Client: I want to understand a designed minibinder of 87 residues aimed at the molybdenum-pterin-binding protein MopA from Burkholderiales.
The target sequence, possibly one domain of the protein, is: MNVPGASTPQPKVRLEIKQGTAIGPGKAKLLEALARTGSISAAARDMDMSYRRAWLLASSLNRAFKGPLVEASKGGSGGGGALLTPLGYEVLRRYRRLEQKAMRAIEADMRAFNALLREAGETPDEPLGAAELAPDPERIG
The starting binder is: SISLEELKKLSDEEAVKAGLEKIKELLEELKKAKEGSDEYKEIESKLLDFMEEAPKRGKKAKPEKGEEVLEANPDFVFALFMRIMYS

The two are predicted to dock like this:
């Protein structure tokens, strides 16, 4: 049985950077998960993704900027930790600020778009009645 | 150097040792390969295949001493990767 809300699409903003490399919500969430959990394995579990995918995302981020965003540490309950570098924290901070500014700029349009989406927990079992959709030629302003 | 198919035919204890050796070889190959190239991606894919298999074999070989194969643990491999790439 599907969890209500899990199927509700929400638009996301993705920043494209040089040579097709991108930082977007997924890579930013990985950096946040790494900062919280202290290892790639734990971050992957927290995000419900495979270790392979988490490795590839971290590797991509470490190639995309002037230095690594993720570095090894000795910490972690299972051994073999991973932490954000100072550059990693700066990239994350600047990405979230850019995201916030972009979302603020399109807020009204996003609100109008979201009004077309099905609400979490809604079922489409009963279509809207014809009267609710029909034009009202007698409407008086 | 061993293929993943050959590794799967080894005993659990032998597979862990061979797997770790192969992981170290692949990491050195990654250091020499041009980042972003098809060659780099192929080596990285092989590395991840061994990183998925070797820990499973270590747990089967010595369940009570599984931590003795921590070096095949993916998080430790990431630590080794970073050391090789930035040394």
């Amino acid at each position: 049985m599907n969890v209500p809300g899990a199927s509700t699409p929400q638009p996301k903003v993705r920043l494209e950077i040089k040579q097709g490399t991108a930082i977007g919500p997924g890579k930013a969430k990985l950096l946040e998960a790494l900062a919280r959990t202290g290892s790639i394995s734990a971050a992957a579990r927290d995000m419900d993704m495979s270790y392979r995918r988490a490795w590839l995302l971290a590797s991509s981020l470490n190639r995309a900027f002037k230095g690594p965003l993720v570095e090894a540490s000795k910490g972690g309950s299972g051994g073999g930790g991973a932490l954000l570098t100072p550059l990693g924290y700066e990239v994350l901070r600047r990405y979230r600020r850019l995201e916030q500014k972009a979302m603020r700029a399109i807020e009204a349009d996003m609100r109008a778009f979201n009004a077309l989406l099905r609400e979490a927990g809604e079922t489409p079992d009963e279509p809207l009645g014809a009267a609710e959709l029909a034009p009202d030629p007698e409407r008086i302003g | 150097s061993i293929s993943l198919e050959e590794l799967k035919k080894l005993s659990d204890e032998e597979a862990v040792k061979a797997g770790l050796e192969k992981i170290k070889e692949l990491l050195e190959e990654l250091k020499k390969a041009k980042e972003g190239s098809d060659e780099y991606k192929e080596i990285e894919s092989k590395l991840l295949d061994f990183m998925e298999e070797a820990p499973k074999r270590g747990k089967k070989a010595k369940p009570e001493k599984g931590e003795e194969v921590l070096e095949a643990n993916p998080d430790f491999v990431f630590a080794l990767f970073m050391r090789i790439m930035y040394s």
How does it sit?

Consultant: Its helices 3 and 4 lie against the target. From helix 3, Glu44, Leu47, Leu48 and Met51 surround the target's Trp55, while Asp49 and Glu52 form salt bridges with the target's Arg52. From helix 4, Phe78 reaches the target's Ile40, Trp55, Val70 and Ala82, and Asp75 hydrogen-bonds to the target's Ser41. Everything here is calculated, not measured: a model predicts each complex and judges from it how binding should change. Whether any version really binds is unknown. Each candidate is built on the incumbent, the best design so far.

Client: Start with helix 4. After phenylalanine 78 to methionine, how well is the binder predicted to bind?

Consultant: Probably less well than before, so the starting design remains the incumbent. Phe78 fills a greasy pocket formed by the target's Ile40, Trp55, Val70 and Ala82. Met78 keeps Ile40 and Trp55 but exchanges the other two for Ala58 and Ser59. Losing the aromatic ring probably weakens the fit.

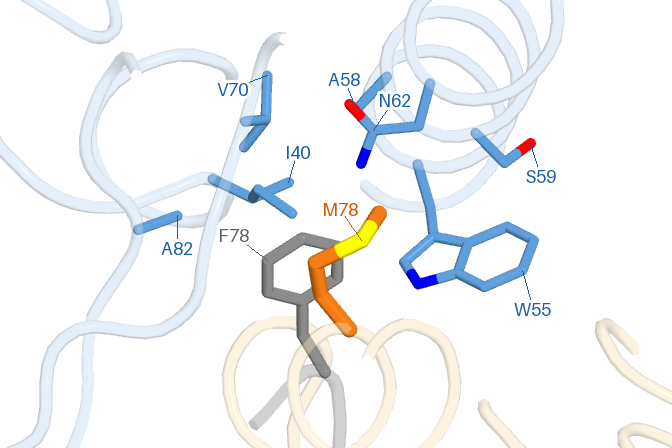
Phenylalanine 78 to methionine, with the old side chain gray, the new one orange, and the target's Ile40, Trp55, Val70 and Ala82 among the residues in blue. Throughout, dashed lines are the polar contacts of just the one model drawn; some don't hold up in repeat predictions, and the text doesn't count them.

Client: Next, tyrosine 40 to glycine in helix 3 together with alanine 79 to isoleucine in helix 4. How does this candidate compare with the incumbent in predicted affinity?

Consultant: It is predicted to fall far short, and the incumbent stays. Tyr40 only grazes the target's Ser59 and Arg63, and Gly40 has no lasting contact. Ile79 does pack against the target's Ala72, where Ala79 hardly reached it. Glycine also tends to loosen helices, which may contribute, but the pair can't be separated.

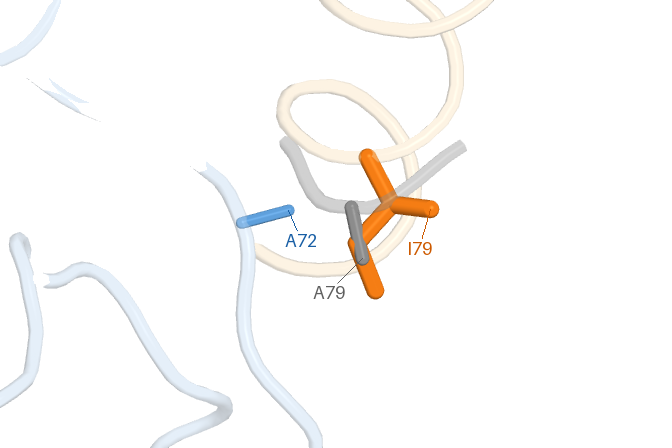
Alanine 79 to isoleucine, beside the target's Ala72.

Client: Is glutamate 52 to aspartate, in helix 3, predicted to be better, worse or the same?

Consultant: Worse, by prediction; the incumbent is unchanged. Both acids form a salt bridge with the target's Arg52, so the charge pairing survives. Aspartate is one carbon shorter, and may hold that partner less comfortably.

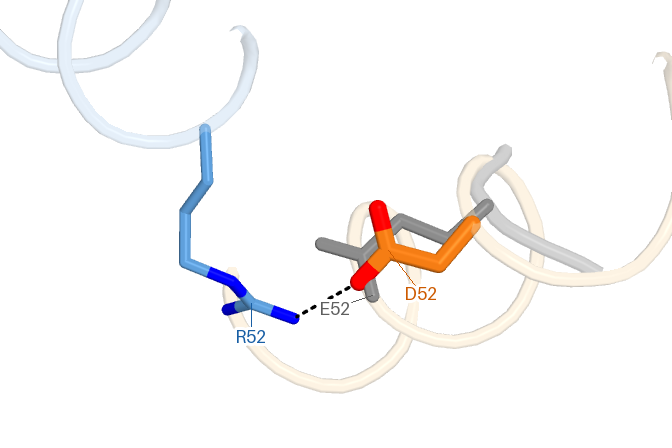
Glutamate 52 to aspartate, facing the target's Arg52.

Client: Back to position 79, with alanine 79 to proline alone. Is that a better binder than the incumbent?

Consultant: No, the two are predicted to be on par, and the incumbent is kept. Pro79 packs on the target's Ala72 and Gly80, more than Ala79 managed. Elsewhere, Leu47 loses its packing on the target's Trp55, and Pro74 loses its backbone hydrogen bond to the target's Tyr51. Gains and losses may roughly cancel.

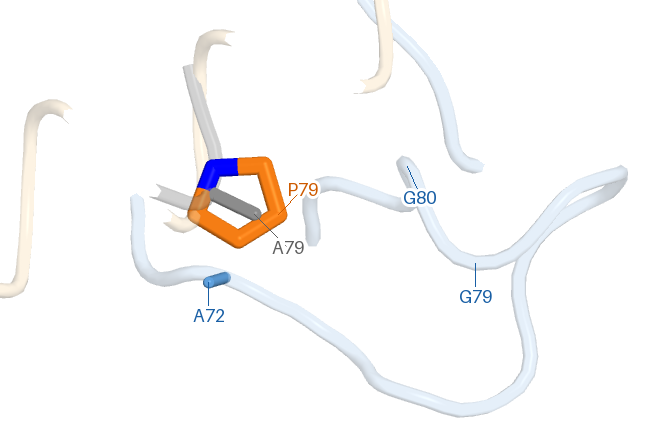
Alanine 79 to proline, near the target's Ala72, Gly79 and Gly80.

Client: Should leucine 48 to alanine, in helix 3, be considered a gain-of-binding mutation?

Consultant: No, it is predicted to lose binding heavily, and the incumbent stays. Leu48 packs on the target's Arg52, Trp55 and Leu56. With Ala48 the model can't settle on a reliable complex, so there are no new contacts to read. Alanine is probably too small to fill the space leucine occupied.

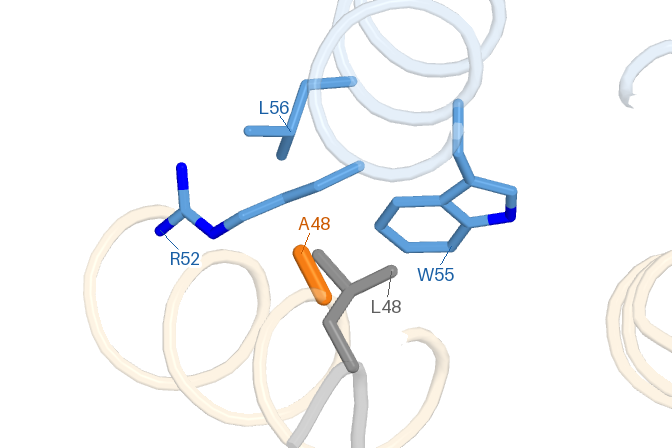
Leucine 48 to alanine, at the target's Arg52, Trp55 and Leu56.

Client: What about a gentler change there, leucine 48 to isoleucine, combined with glutamate 35 to histidine in the loop before helix 3? How well should that bind?

Consultant: Probably less well than before, so neither mutation is carried forward. Ile48 touches the same three target residues as Leu48. His35 still packs on the target's Arg63 and adds a hydrogen bond to it. However, Glu52 loses its salt bridge with the target's Arg52, which may explain the drop. Which mutation is responsible remains open.

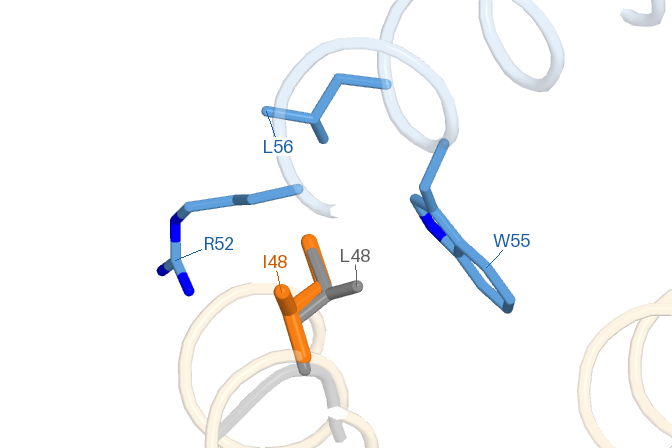
Leucine 48 to isoleucine, against the target's Arg52, Trp55 and Leu56.

Client: How does asparagine 73 to lysine, at the start of helix 4, compare with the incumbent in predicted affinity?

Consultant: It is expected to fall short, and the incumbent holds. Asn73 makes only slight contact with the target's Gly78; Lys73 brushes Ser77 and Gly78 no more firmly. Tyr86 also loses its packing on the target's Pro68. These contacts don't clearly explain the result.

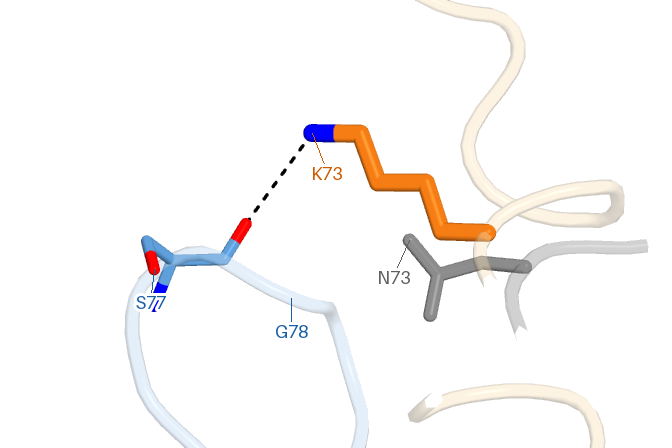
Asparagine 73 to lysine, near the target's Ser77 and Gly78.

Client: Now two mutations in helix 4: proline 74 to glutamine and methionine 82 to leucine. Better, worse or the same?

Consultant: Better, by prediction, and this pair becomes the incumbent. Gln74 keeps what Pro74 had, a backbone hydrogen bond to the target's Tyr51 and packing on its ring. Met82 packed on the target's Ala72 alone, whereas Leu82 also covers Val70 and Glu71. The binder's own Glu71 gains a salt bridge with the target's Arg45. The broader greasy contact probably helps, though the two mutations weren't separated.

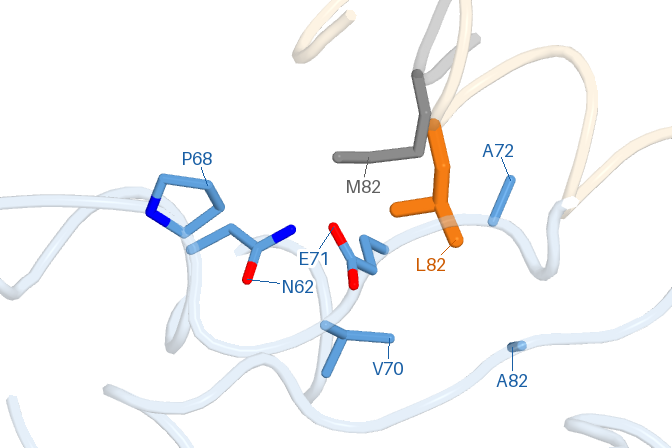
Methionine 82 to leucine, among target residues including Val70, Glu71 and Ala72.

Client: On that new incumbent, take glutamate 44 to aspartate in helix 3 with glutamate 71 to arginine in helix 4. Is it predicted to be a better binder?

Consultant: No, a much poorer one, and the incumbent stays. Glu44 now only skims the target's Leu56, Ser59 and Arg63, while the binder's Glu71 packs on Ser41 and pairs with Arg45. No dependable complex is predicted for the variant. Arg71 would put positive charge near the target's Arg45, a plausible source of repulsion, but the blame can't be assigned.

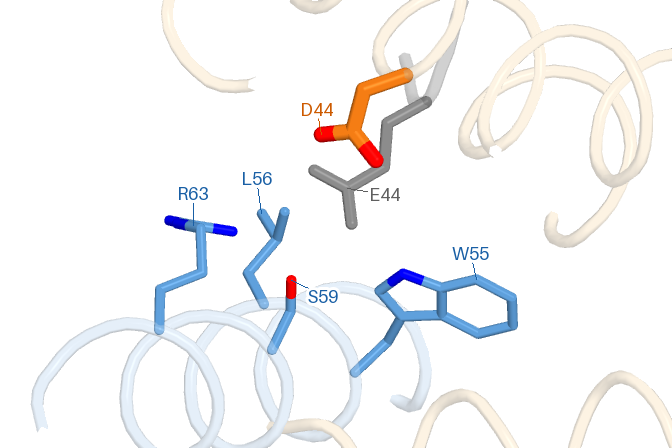
Glutamate 44 to aspartate, laid onto the earlier design's pose near the target's Trp55, Leu56, Ser59 and Arg63.

Client: Should glutamate 44 to alanine with phenylalanine 81 to leucine, one in each of those helices, count as gain of binding?

Consultant: No, predicted binding is neutral, and the incumbent is retained. Ala44 gives up Glu44's light contacts. Leu81 still packs on the target's Trp55 but drops Ser59. Leucine is also greasy, which may be why the main contact survives.

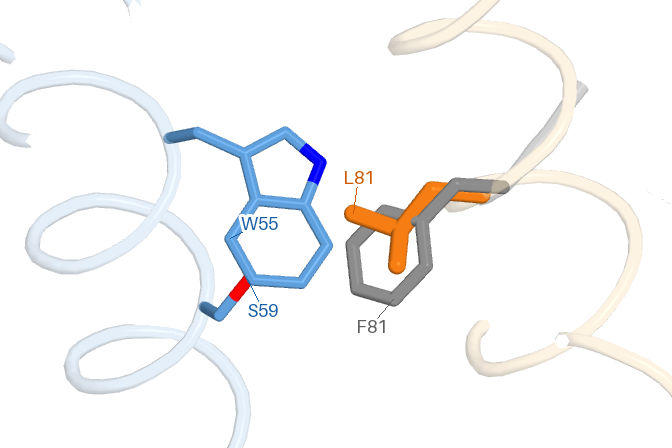
Phenylalanine 81 to leucine, at the target's Trp55 and Ser59.

Client: After glutamine 74 to aspartate, how well is the binder predicted to bind?

Consultant: Probably about as well as before, so Gln74 stays. Asp74 keeps both the backbone hydrogen bond to the target's Tyr51 and the packing on it. Since that hydrogen bond comes from the binder's backbone, the side chain may matter less here.

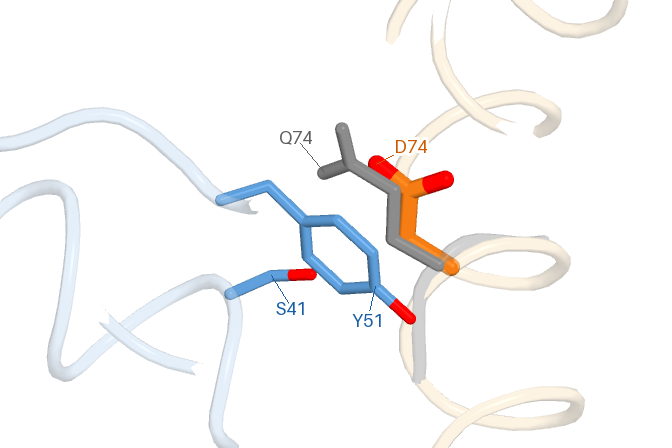
Glutamine 74 to aspartate, near the target's Ser41 and Tyr51.

Client: How does phenylalanine 81 to serine, on its own, compare in predicted affinity?

Consultant: It falls far short by prediction, and the incumbent is unchanged. Phe81 packs on the target's Trp55 and Ser59; with Ser81, no trustworthy complex emerges. Serine is small and polar, so it probably can't replace that greasy contact.

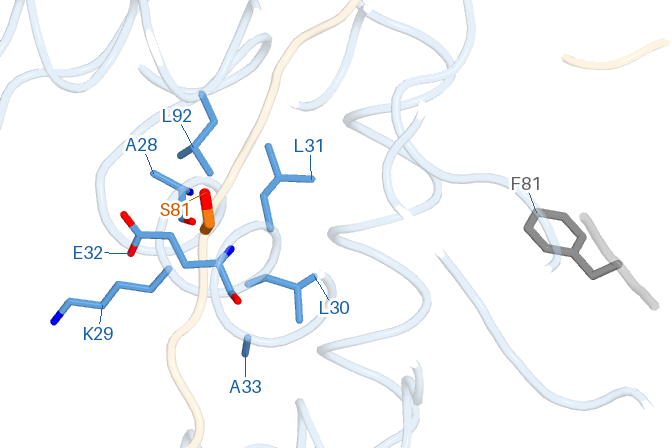
Phenylalanine 81 to serine, laid onto the earlier design's pose, with target residues including Leu30, Leu31 and Leu92 drawn.

Client: Then three together: glycine 36 to asparagine and glutamate 64 to lysine, both in loops, plus alanine 79 to serine in helix 4. Better, worse or the same?

Consultant: Better, by prediction, and all three are carried forward in the new incumbent. Gly36 had no lasting contact, while Asn36 hydrogen-bonds to the target's Arg63. Ser79 keeps Ala79's packing on the target's Gly80, and its side chain adds a hydrogen bond to the backbone of Gly81. Residue 64 touches nothing before or after. The new polar contacts are a reasonable explanation, but no single mutation can claim the gain.

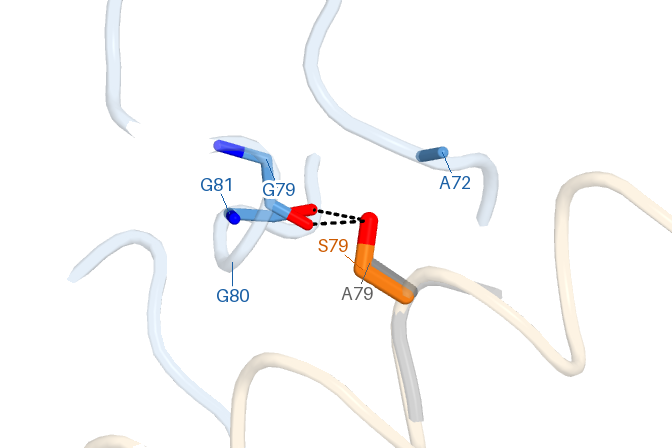
Alanine 79 to serine, by the target's Ala72, Gly79, Gly80 and Gly81.

Client: Another triple: leucine 47 to valine and glutamate 52 to tryptophan in helix 3, with aspartate 75 to threonine in helix 4. Is it predicted to be a better binder?

Consultant: No, a far poorer one, and the incumbent stands. Leu47 packs on the target's Trp55, Glu52 pairs with Arg52, and Asp75 hydrogen-bonds to Ser39 and Ser41. The variant yields no reliable complex. Replacing two acids with uncharged residues probably costs polar contacts, but the three effects can't be untangled.

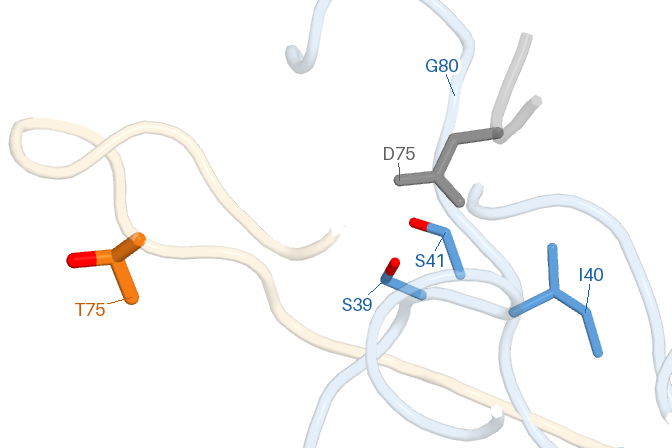
Aspartate 75 to threonine, laid onto the earlier design's pose near the target's Ser39, Ile40, Ser41 and Gly80.

Client: And leucine 48 to glutamine in helix 3 with leucine 82 to alanine and tyrosine 86 to aspartate in helix 4: gain of binding?

Consultant: No, a large predicted loss, so the incumbent stays. Leu48 packs around the target's Trp55, Leu82 on Val70, Glu71 and Ala72, and Tyr86 on Asn62 and Pro68. Again no dependable complex forms. All three mutations remove greasy or aromatic surface, a likely cause, though their shares are unknown.

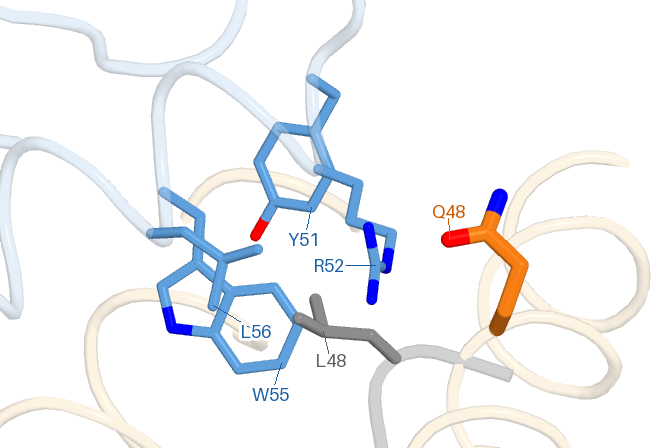
Leucine 48 to glutamine, at the target's Tyr51, Arg52, Trp55 and Leu56.

Client: After serine 79 to phenylalanine, how well should the binder bind?

Consultant: Probably about as well as before, and Ser79 is kept. Phe79 loses the hydrogen bond to the backbone of the target's Gly81 but packs on Ala72, Ser73 and Gly80. Added greasy contact may offset the lost polar one.

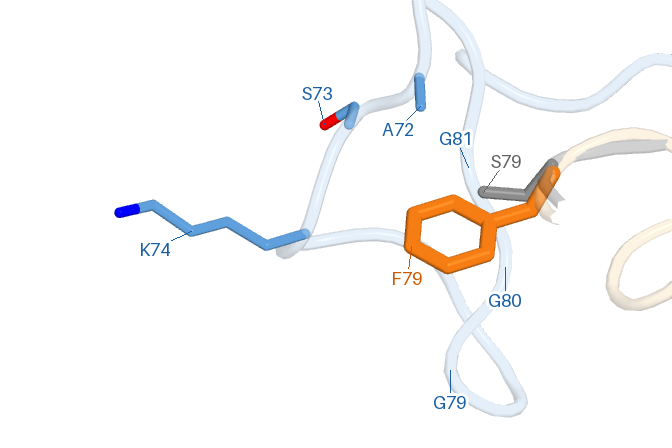
Serine 79 to phenylalanine, among the target's Ala72, Ser73, Gly80 and neighbouring residues.

Client: How does tyrosine 40 to glutamate, glutamine 74 to arginine and phenylalanine 81 to leucine, as one candidate, compare in predicted affinity?

Consultant: It falls far short by prediction; the incumbent remains. Tyr40 packs on the target's Arg63, but Glu40 scarcely meets it, and Glu35 loses its packing there too. Arg74 keeps Gln74's contacts with the target's Tyr51, and Leu81 keeps Phe81's packing on Trp55. Weaker cover of Arg63 may contribute, but seems too little to explain so large a drop.

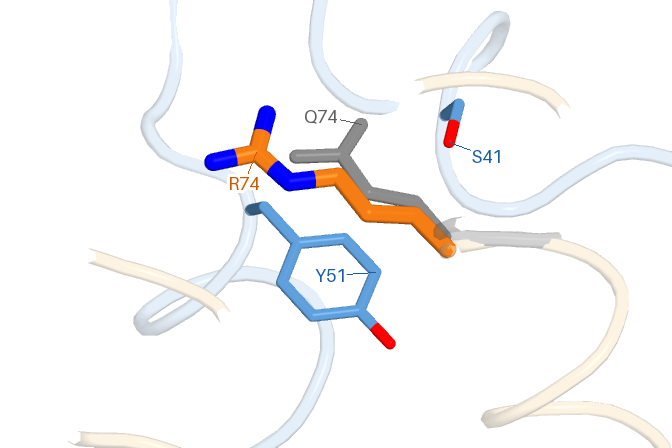
Glutamine 74 to arginine, near the target's Ser41 and Tyr51.

Client: Is lysine 60 to arginine, toward the end of helix 3, better, worse or the same?

Consultant: The same, by prediction, so Lys60 stays. Neither side chain has a lasting contact with the target, and both are positively charged, so a neutral result is unsurprising.

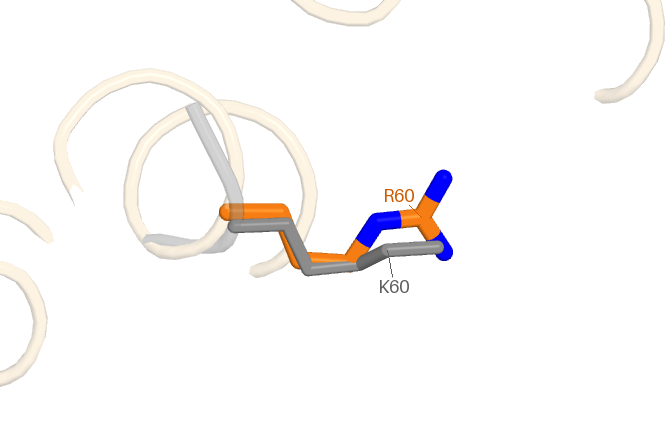
Lysine 60 to arginine, with no target residue close enough to be drawn.

Client: Is leucine 47 to isoleucine, in helix 3, predicted to be a better binder than the incumbent?

Consultant: Yes, it is the better binder by prediction, and it becomes the incumbent. Both residues pack on the target's Trp55, and they are equally greasy and equal in size. Isoleucine's different branching may suit the spot, but the contacts themselves don't show why.

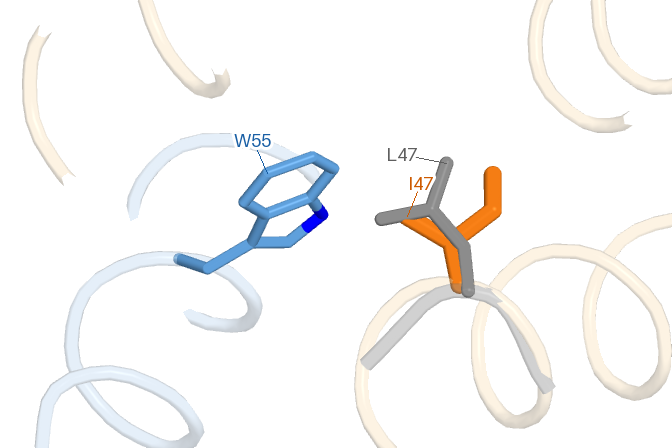
Leucine 47 to isoleucine, against the target's Trp55.

Client: So which design comes out on top overall?

Consultant: That one, carrying Asn36, Ile47, Lys64, Gln74, Ser79 and Leu82. It is predicted to bind far better than the starting design.
The final sequence is: SISLEELKKLSDEEAVKAGLEKIKELLEELKKAKENSDEYKEIESKILDFMEEAPKRGKKAKPKKGEEVLEANQDFVFSLFLRIMYS

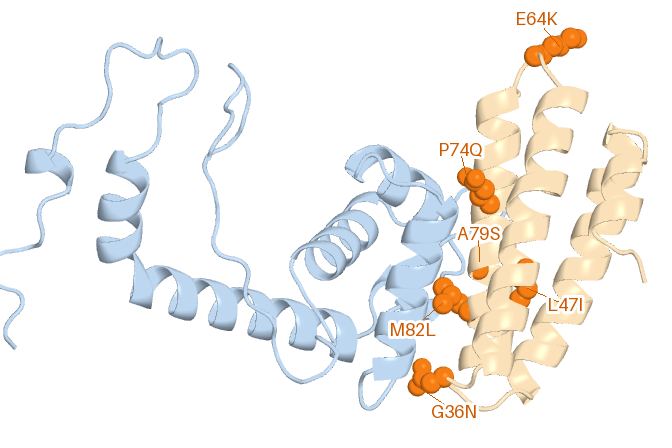
The whole final complex, target pale blue and binder pale orange, with side chains that differ from the start as orange spheres.

Client: What, then, does this target want from a binder?

Consultant: The predictions favor a greasy core around the target's Trp55, ringed by acids. In helix 3, keep leucine at 48: alanine alone is costly, and isoleucine and glutamine appear only in losing combinations. Isoleucine is favored at 47. In helix 4, phenylalanine suits 78 better than methionine. Position 81 needs a greasy side chain; serine fails badly, while leucine gives mixed results in combinations. Leucine at 82 looks favorable toward the target's Val70 and Ala72, though it arrived with another mutation.

Around that core, match the target's arginines with acids. Glutamate at 52 is favored over the shorter aspartate for Arg52. Keeping Glu71 near Arg45 and Asp75 near Ser39 and Ser41 also seems wise, though both were changed only in combinations. Asn36 and Tyr40 probably help cover Arg63, with the same caveat.

Some positions are forgiving. At 74, proline, glutamine and aspartate all keep the contacts with Tyr51. At 79, serine is a sensible choice beside the glycine-rich loop, but proline and phenylalanine are each neutral where tested. Avoid shrinking the greasy core, making it polar, or placing positive charge beside the target's arginines.